Biochemist: This site combines greasy side chains, scattered charges and a strand with backbone groups available for hydrogen bonding. How does one small protein satisfy all three? The target is a ribbon-helix-helix domain-containing protein from Campylobacterota, and its partner is an 85-residue minibinder.

The target sequence is: MDLIISIKGVRIKAKRLDNEFYEFIKEDLAKSGVDFNRDNSVEAIFTAYLRLAAKVHDYDKEIENIINEIES

The starting binder is: MDLIELIKKIQEEAIELVKSALKGGKSPKEIVKEAVKFVEDIAKEKGLDDLEIEVDLGDNLTPEDIIAIIRILLLILLLYLFKKS

Co-folded model of the target and the binder:
């Protein structure tokens, strides 16, 4: 599967993605407002990046809480 | 190395790659090419062996546009790592 993301007339093509990852990344980026049928703004890309960072932070906090409960 | 530390390290390395390329006077096109290779190399190392990224660069890219392009490259890689975990 090929994923195409366009920004300011620049096309970024990620080629040869397996179908499961392709569907995952499309679904996740769509939640952040990335549109795969038109140019995206720099703000839309920044929003998608921040959303990923927030998910990573939440995951890290959940692990930290579990470790603290075990060690206490 | 846990997932969070790996993602932070990848982001730090990407920042240093861009800083070094700017200090070396590299063009926007060359900076993006280096970022593509950086992402493809890590993807291959982490099991996404067939990933090939093509970027069709124009002539009128601002620094903001270049940063957004690099964010897209990192999004692809980091979402793969997040899904894999």
């Amino acid at each position: 599967m090929d994923l195409i993301i366009s920004i300011k007339g620049v096309r970024i093509k990620a080629k040869r993605l397996d179908n499961e990852f392709y569907e995952f990344i499309k679904e996740d980026l769509a939640k952040s407002g990335v549109d795969f049928n038109r140019d995206n703004s720099v703000e839309a890309i920044f929003t998608a990046y921040l959303r990923l960072a927030a998910k990573v932070h939440d995951y890290d906090k959940e692990i930290e809480n579990i470790i603290n409960e075990i060690e206490s | 190395m846990d997932l969070i530390e790996l993602i932070k390290k990848i982001q730090e390395e990407a920042i240093e790659l861009v800083k070094s390329a700017l200090k070396g006077g590299k063009s926007p096109k060359e900076i993006v090419k280096e970022a593509v290779k950086f992402v493809e190399d890590i993807a291959k190392e982490k099991g996404l062996d067939d990933l090939e990224i093509e970027v069709d660069l124009g002539d009128n890219l601002t620094p903001e546009d270049i940063i957004a392009i690099i964010r897209i490259l990192l999004l692809i890689l980091l979402l793969y790592l997040f899904k894999k975990s």

Structural biologist: All the structures and binding effects here are computed, and none is measured. The binder lays its first and third helices against the target and pairs a strand with the target's strand. Each step mutates the best design so far and is compared with it.

Biochemist: What does A68W do, in the binder's third helix?

Structural biologist: It is predicted to impair binding severely. The alanine rests against target V42. Tryptophan also reaches target I45 and F46, but binder E64 loses its packing against target V42, and binder D65 against target K8. The ring probably needs more room than this spot offers, so alanine stays.

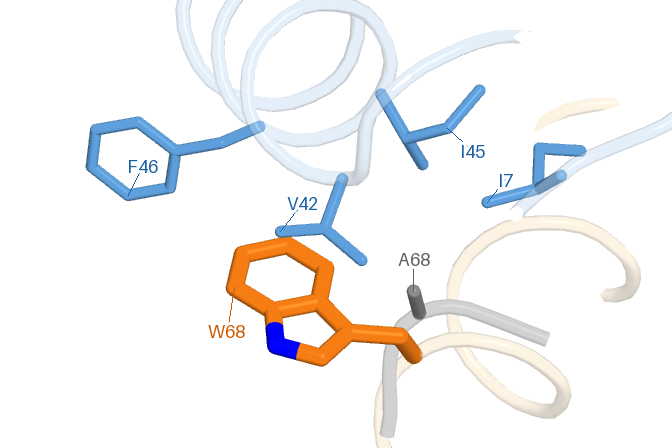
A68W beside target I7, V42, I45 and F46, with the old side chain gray, the new one orange and target residues blue. Here and below, any dashes link polar atoms that lie close in one sampled model; the text follows the consensus of the predictions, so the two can differ.

Biochemist: And L79S, farther along that helix?

Structural biologist: Predicted binding is weaker. Leucine nestles among target F24, I25 and L29. Serine keeps only I25, while adding a hydrogen bond to target D28. In this version of the binder, that bond apparently fails to repay the lost hydrophobic packing, and leucine is retained.

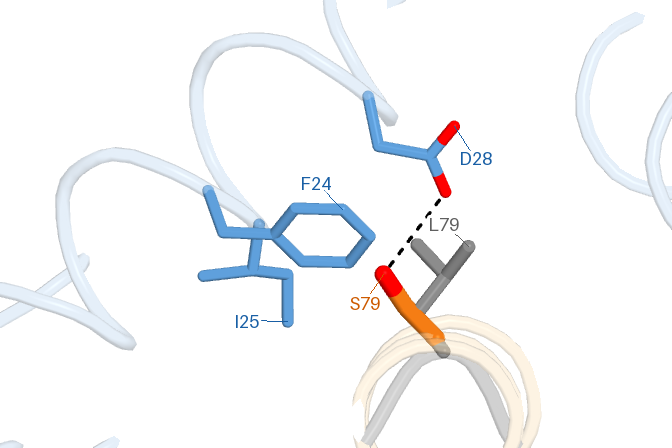
L79S near target F24, I25 and D28, with the old binder overlaid on the new pose.

Biochemist: How does I72F fare, in the middle of the same helix?

Structural biologist: It is predicted to improve binding and gives the best design so far. Phenylalanine meets the same target residues as isoleucine: I5, I7, I12 and I45. Binder L57 and L61 now settle against target V10, although binder L75 leaves target L29. My inference is that the larger side chain fills this hydrophobic pocket more snugly.

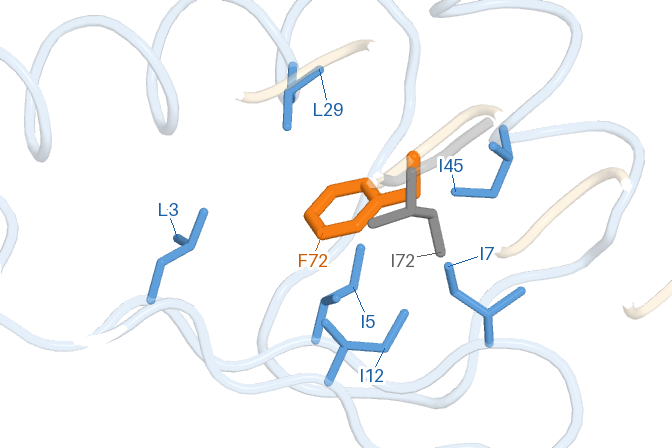
I72F among target L3, I5, I7, I12, L29 and I45.

Biochemist: What about reversing a charge with D50K, in the loop before the binder's strand?

Structural biologist: Predicted affinity is about the same, so aspartate stays. Either side chain lies against target R16. The starting design has a salt bridge there, but it is already absent before this step, which may explain why reversal costs so little.

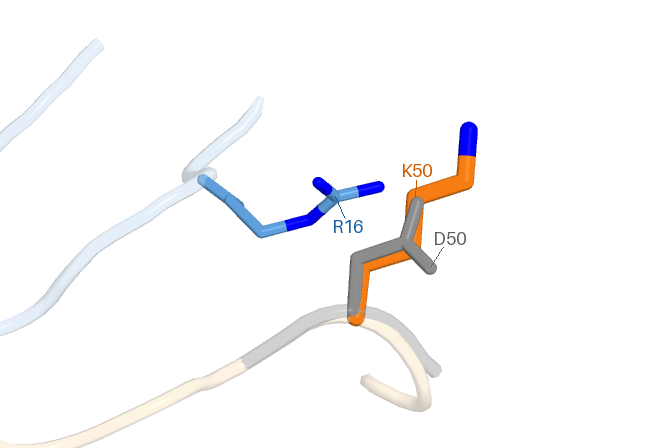
D50K next to target R16.

Biochemist: What happens with F82K, near the end of the third helix?

Structural biologist: It comes out far behind in the prediction and is dropped. Phenylalanine covers target L52, K55 and V56. With lysine, the binder cannot be placed reliably, so there are no new contacts to interpret. Putting a charge where a ring covers a largely nonpolar surface is a plausible cause.

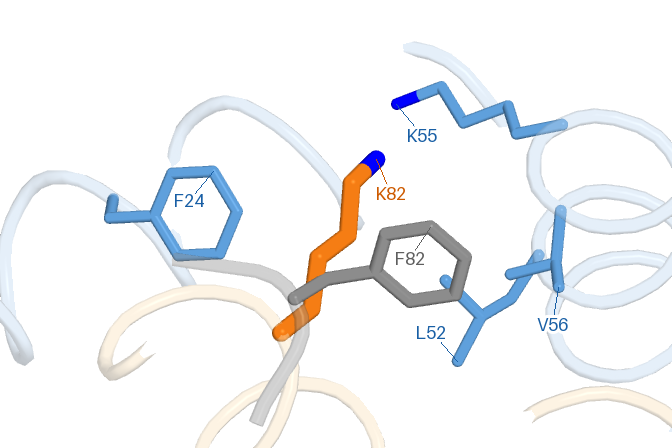
F82K with target F24, L52, K55 and V56.

Biochemist: And E52K, in the binder's strand?

Structural biologist: It is predicted to be tolerated, without a gain, and is not kept. Glutamate both leans on target K15 and shares a backbone hydrogen bond with it. Lysine loses the packing but preserves that bond, suggesting that strand pairing matters more here than charge.

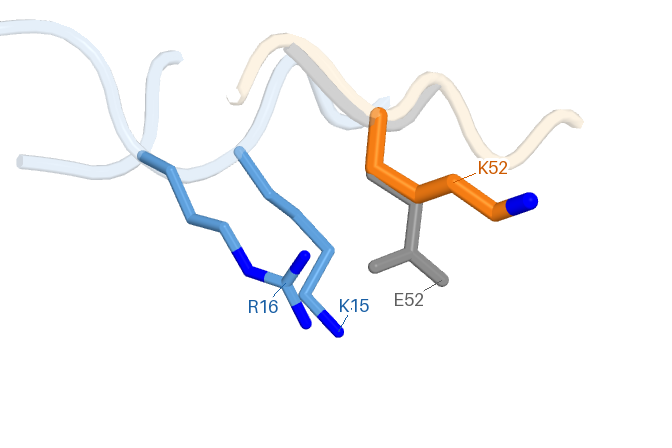
E52K beside target K15 and R16.

Biochemist: Suppose D2S, at the binder's amino terminus, comes with Q11E in the first helix?

Structural biologist: The pair comes out ahead in the prediction, and both mutations are carried forward. Binder D2 has no consistent partner, while serine just grazes target D60. Binder E11 keeps glutamine's hydrogen bond to target Y49, perhaps as a stronger acceptor. Packing also shifts: binder L3, L78 and L79 gain target V56, Y49 and D28 respectively, while binder I4 loses target Y59 and binder L74 loses target Y49. Neither mutation can be credited alone.

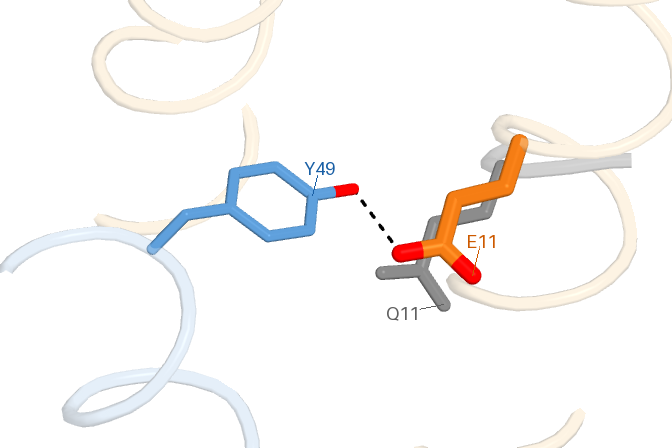
Q11E next to target Y49.

Biochemist: What does I4S do, early in the first helix?

Structural biologist: Predicted binding is stronger, so serine joins the best design so far. Isoleucine sits against target V56 and D60. Serine gives up that packing and hydrogen-bonds to D60 through both side chain and backbone, and the backbone of binder L3 bonds to D60 too. The start of a helix has free amide groups that suit a carboxylate, and the small polar residue probably lets the aspartate reach them.

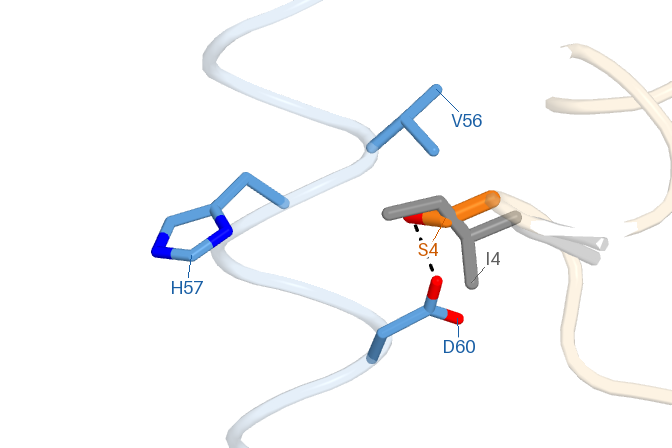
I4S near target V56, H57 and D60.

Biochemist: How about A68R with L73M, both in the third helix?

Structural biologist: Together they are predicted to be very damaging, and neither is kept. Beforehand, binder A68 touches target V42 and binder L73 only brushes target I12. Afterward, no dependable arrangement of the complex emerges. Crowding at position 68 would fit the tryptophan result, but methionine's share cannot be separated.

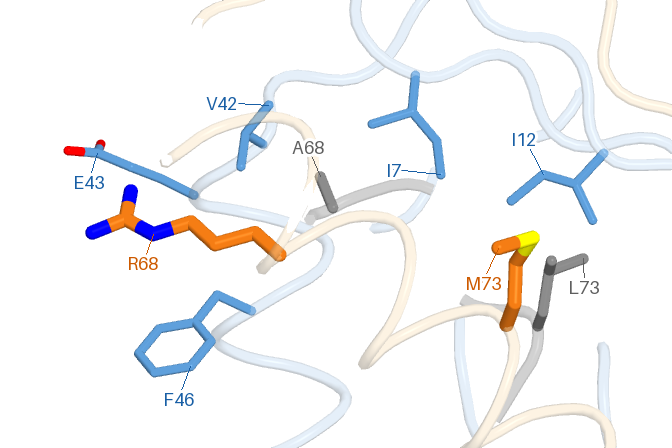
A68R and L73M with target I7, I12, V42, E43 and F46.

Biochemist: And L3W in the first helix, together with E52I in the strand?

Structural biologist: Predicted affinity is much lower, so both are discarded. Tryptophan retains leucine's contacts with target V56, Y59 and D60, and isoleucine retains the packing and backbone bond with target K15. Elsewhere, binder I76 gains target I25, but binder L48, L79 and F82 lose target F21, D28 and L52 respectively. The binder may sit differently overall, though the local contacts explain little and single out neither mutation.

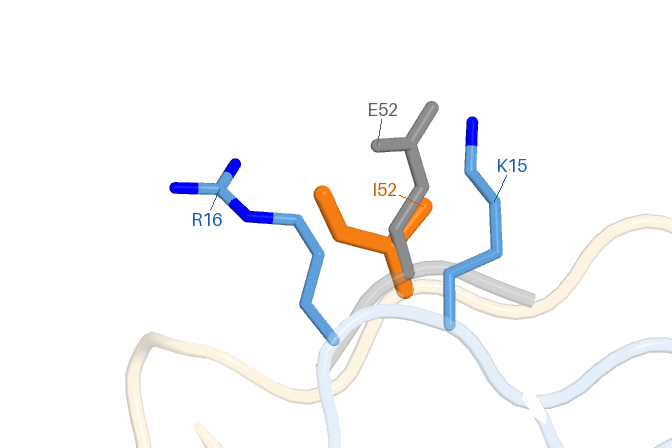
E52I beside target K15 and R16.

Biochemist: What about F82Y, back in the third helix?

Structural biologist: It comes out level in the prediction, and phenylalanine stays. Tyrosine holds on to target L52 and K55 and trades V56 for F24. Set beside the lysine result, this suggests that an aromatic ring suits the site, with room for a hydroxyl.

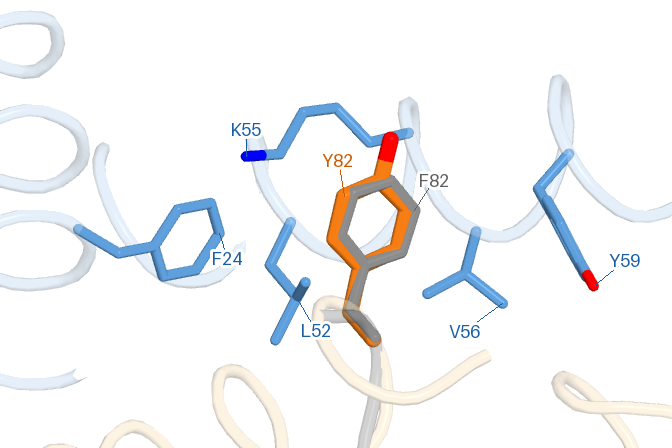
F82Y among target F24, L52, K55, V56 and Y59.

Biochemist: What if E52K and L79S are now combined?

Structural biologist: Predicted binding is essentially unchanged, and the pair is not adopted. Lysine again keeps just the backbone bond to target K15. Binder L79 now contacts target F24, D28, L29 and L52, whereas serine touches target F21 and I25. Binder F82 picks up target F24, while binder E11 and L78 lose packing on target Y49 and L52 respectively. The earlier serine penalty may therefore depend on the surrounding sequence, perhaps because F82 compensates here.

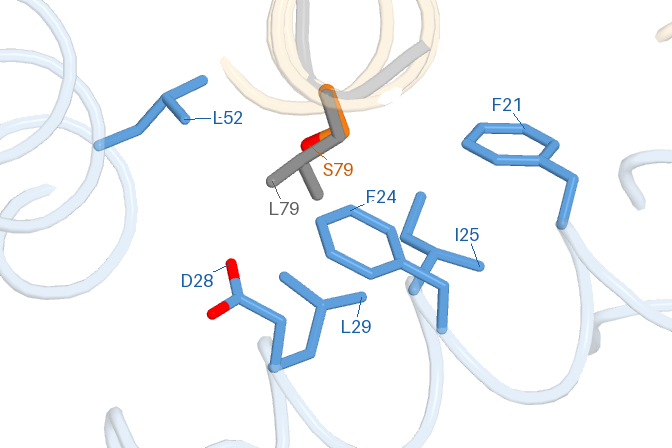
L79S with target F21, F24, I25, D28, L29 and L52.

Biochemist: How does the loop mutation D50K behave in the present binder?

Structural biologist: Once more it is predicted to be neutral and is left out. Lysine lies against target R16 as aspartate does, bringing like charges close, while binder E52 gains a salt bridge to target K15. Those effects may offset each other.

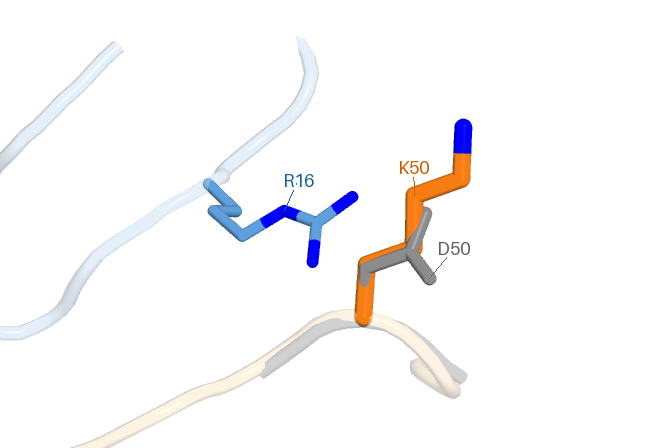
D50K beside target R16.

Biochemist: And its loop neighbor, L51M?

Structural biologist: Predicted affinity hardly moves, so leucine remains. Leucine touches target A14, while methionine reaches target L17 and leaves A14 to binder I53. Binder D50 loses target R16, and binder E52 exchanges packing on target K15 for a salt bridge. It looks like a reshuffling with no net benefit.

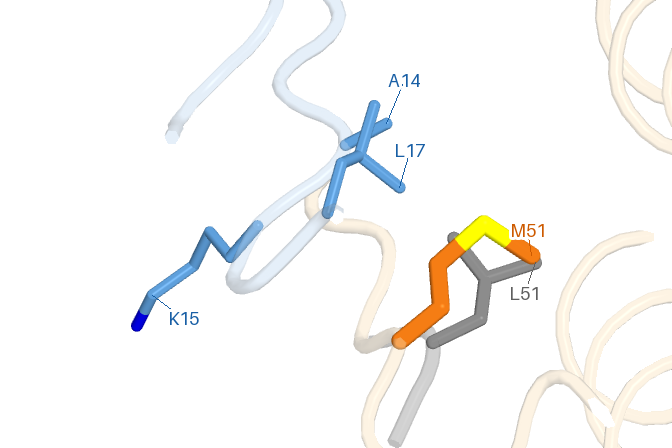
L51M near target A14, K15 and L17.

Biochemist: What do E52K and D56E do together in the strand?

Structural biologist: They are predicted to be tolerated but bring no advantage, so neither is retained. Both positions keep their backbone bonds, to target K15 and R11 respectively. Lysine loses the packing against K15, while the longer glutamate adds packing and a salt bridge with R11. The unchanged strand pairing may be what counts.

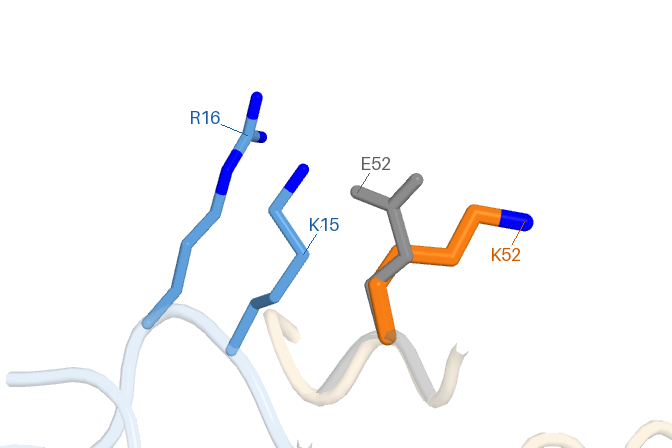
E52K near target K15 and R16.

Biochemist: What happens with F72W in the third helix?

Structural biologist: It is predicted to impair binding, and phenylalanine stays. Tryptophan keeps target I5, I7, I12 and I45 and extends to target L3, L29 and F36. Binder E52 gains a salt bridge to target K15, and binder F82 reaches target Y59. However, binder L57 and L61 come away from target V10, and binder D65 loses its packing on target K8. I infer that the bigger ring overfills the pocket and displaces the nearby loop.

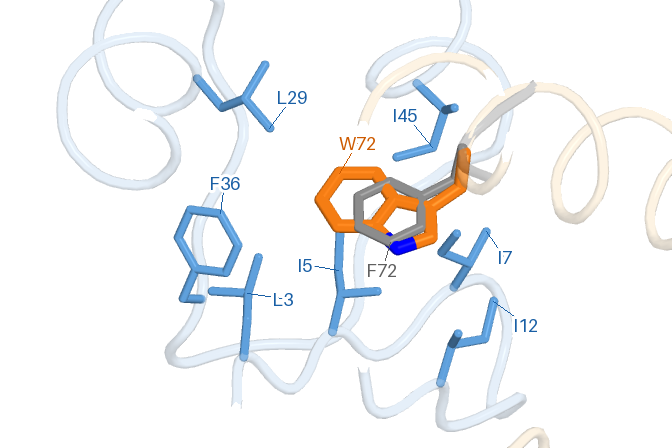
F72W among target L3, I5, I7, I12, L29, F36 and I45.

Biochemist: And the strand mutation D56E by itself?

Structural biologist: Predicted binding is about the same, so aspartate is kept. Glutamate preserves the backbone bond to target R11 and adds packing against it, this time without a salt bridge. Binder F82 also gains target Y59, but these additions bring no evident benefit.

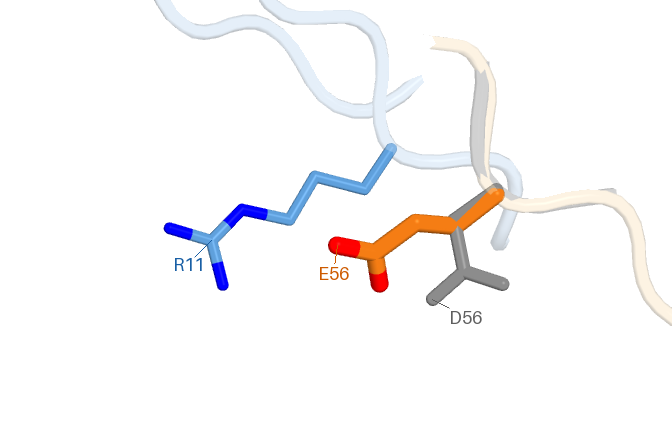
D56E next to target R11.

Biochemist: Which design is best overall?

Structural biologist: The one carrying D2S, I4S, Q11E and I72F. It comes out far ahead of the start in the prediction, and its interface is modelled with confidence.

Its sequence is: MSLSELIKKIEEEAIELVKSALKGGKSPKEIVKEAVKFVEDIAKEKGLDDLEIEVDLGDNLTPEDIIAIIRFLLLILLLYLFKKS

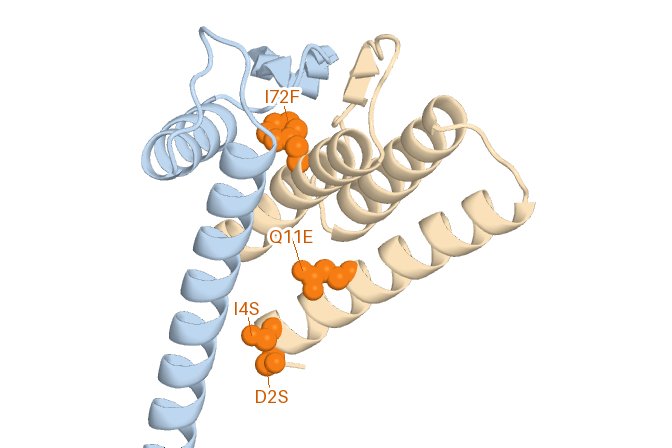
The whole final complex, with the target pale blue, the binder pale orange and side chains that differ from the start as orange spheres.

Biochemist: So what does this target want from a binder?

Structural biologist: The predictions favor a hydrophobic third helix with carefully sized side chains. At binder position 72, phenylalanine suits the pocket of target I5, I7, I12 and I45 better than isoleucine or tryptophan. Binder position 68 does best as a small alanine against target V42, and position 82 as an aromatic residue over target L52 and K55. Binder leucines 75, 78 and 79 fill out this face, though the need for L79 depends on context.

Around that core, they favor polar anchors: binder S4 for target D60, and a hydrogen-bonding residue at binder position 11 for target Y49, with glutamate supported only alongside D2S. Binder positions 52, 54 and 56 pair through their backbones with target K15, K13 and R11, and reversing the charge at binder position 50 or 52 changes little.

They argue against bulk at binder position 68, lysine at 82 and the combination of L3W with E52I. A side chain that touches more of the target can still lower predicted affinity, so check what the rest of the interface gives up to accommodate it.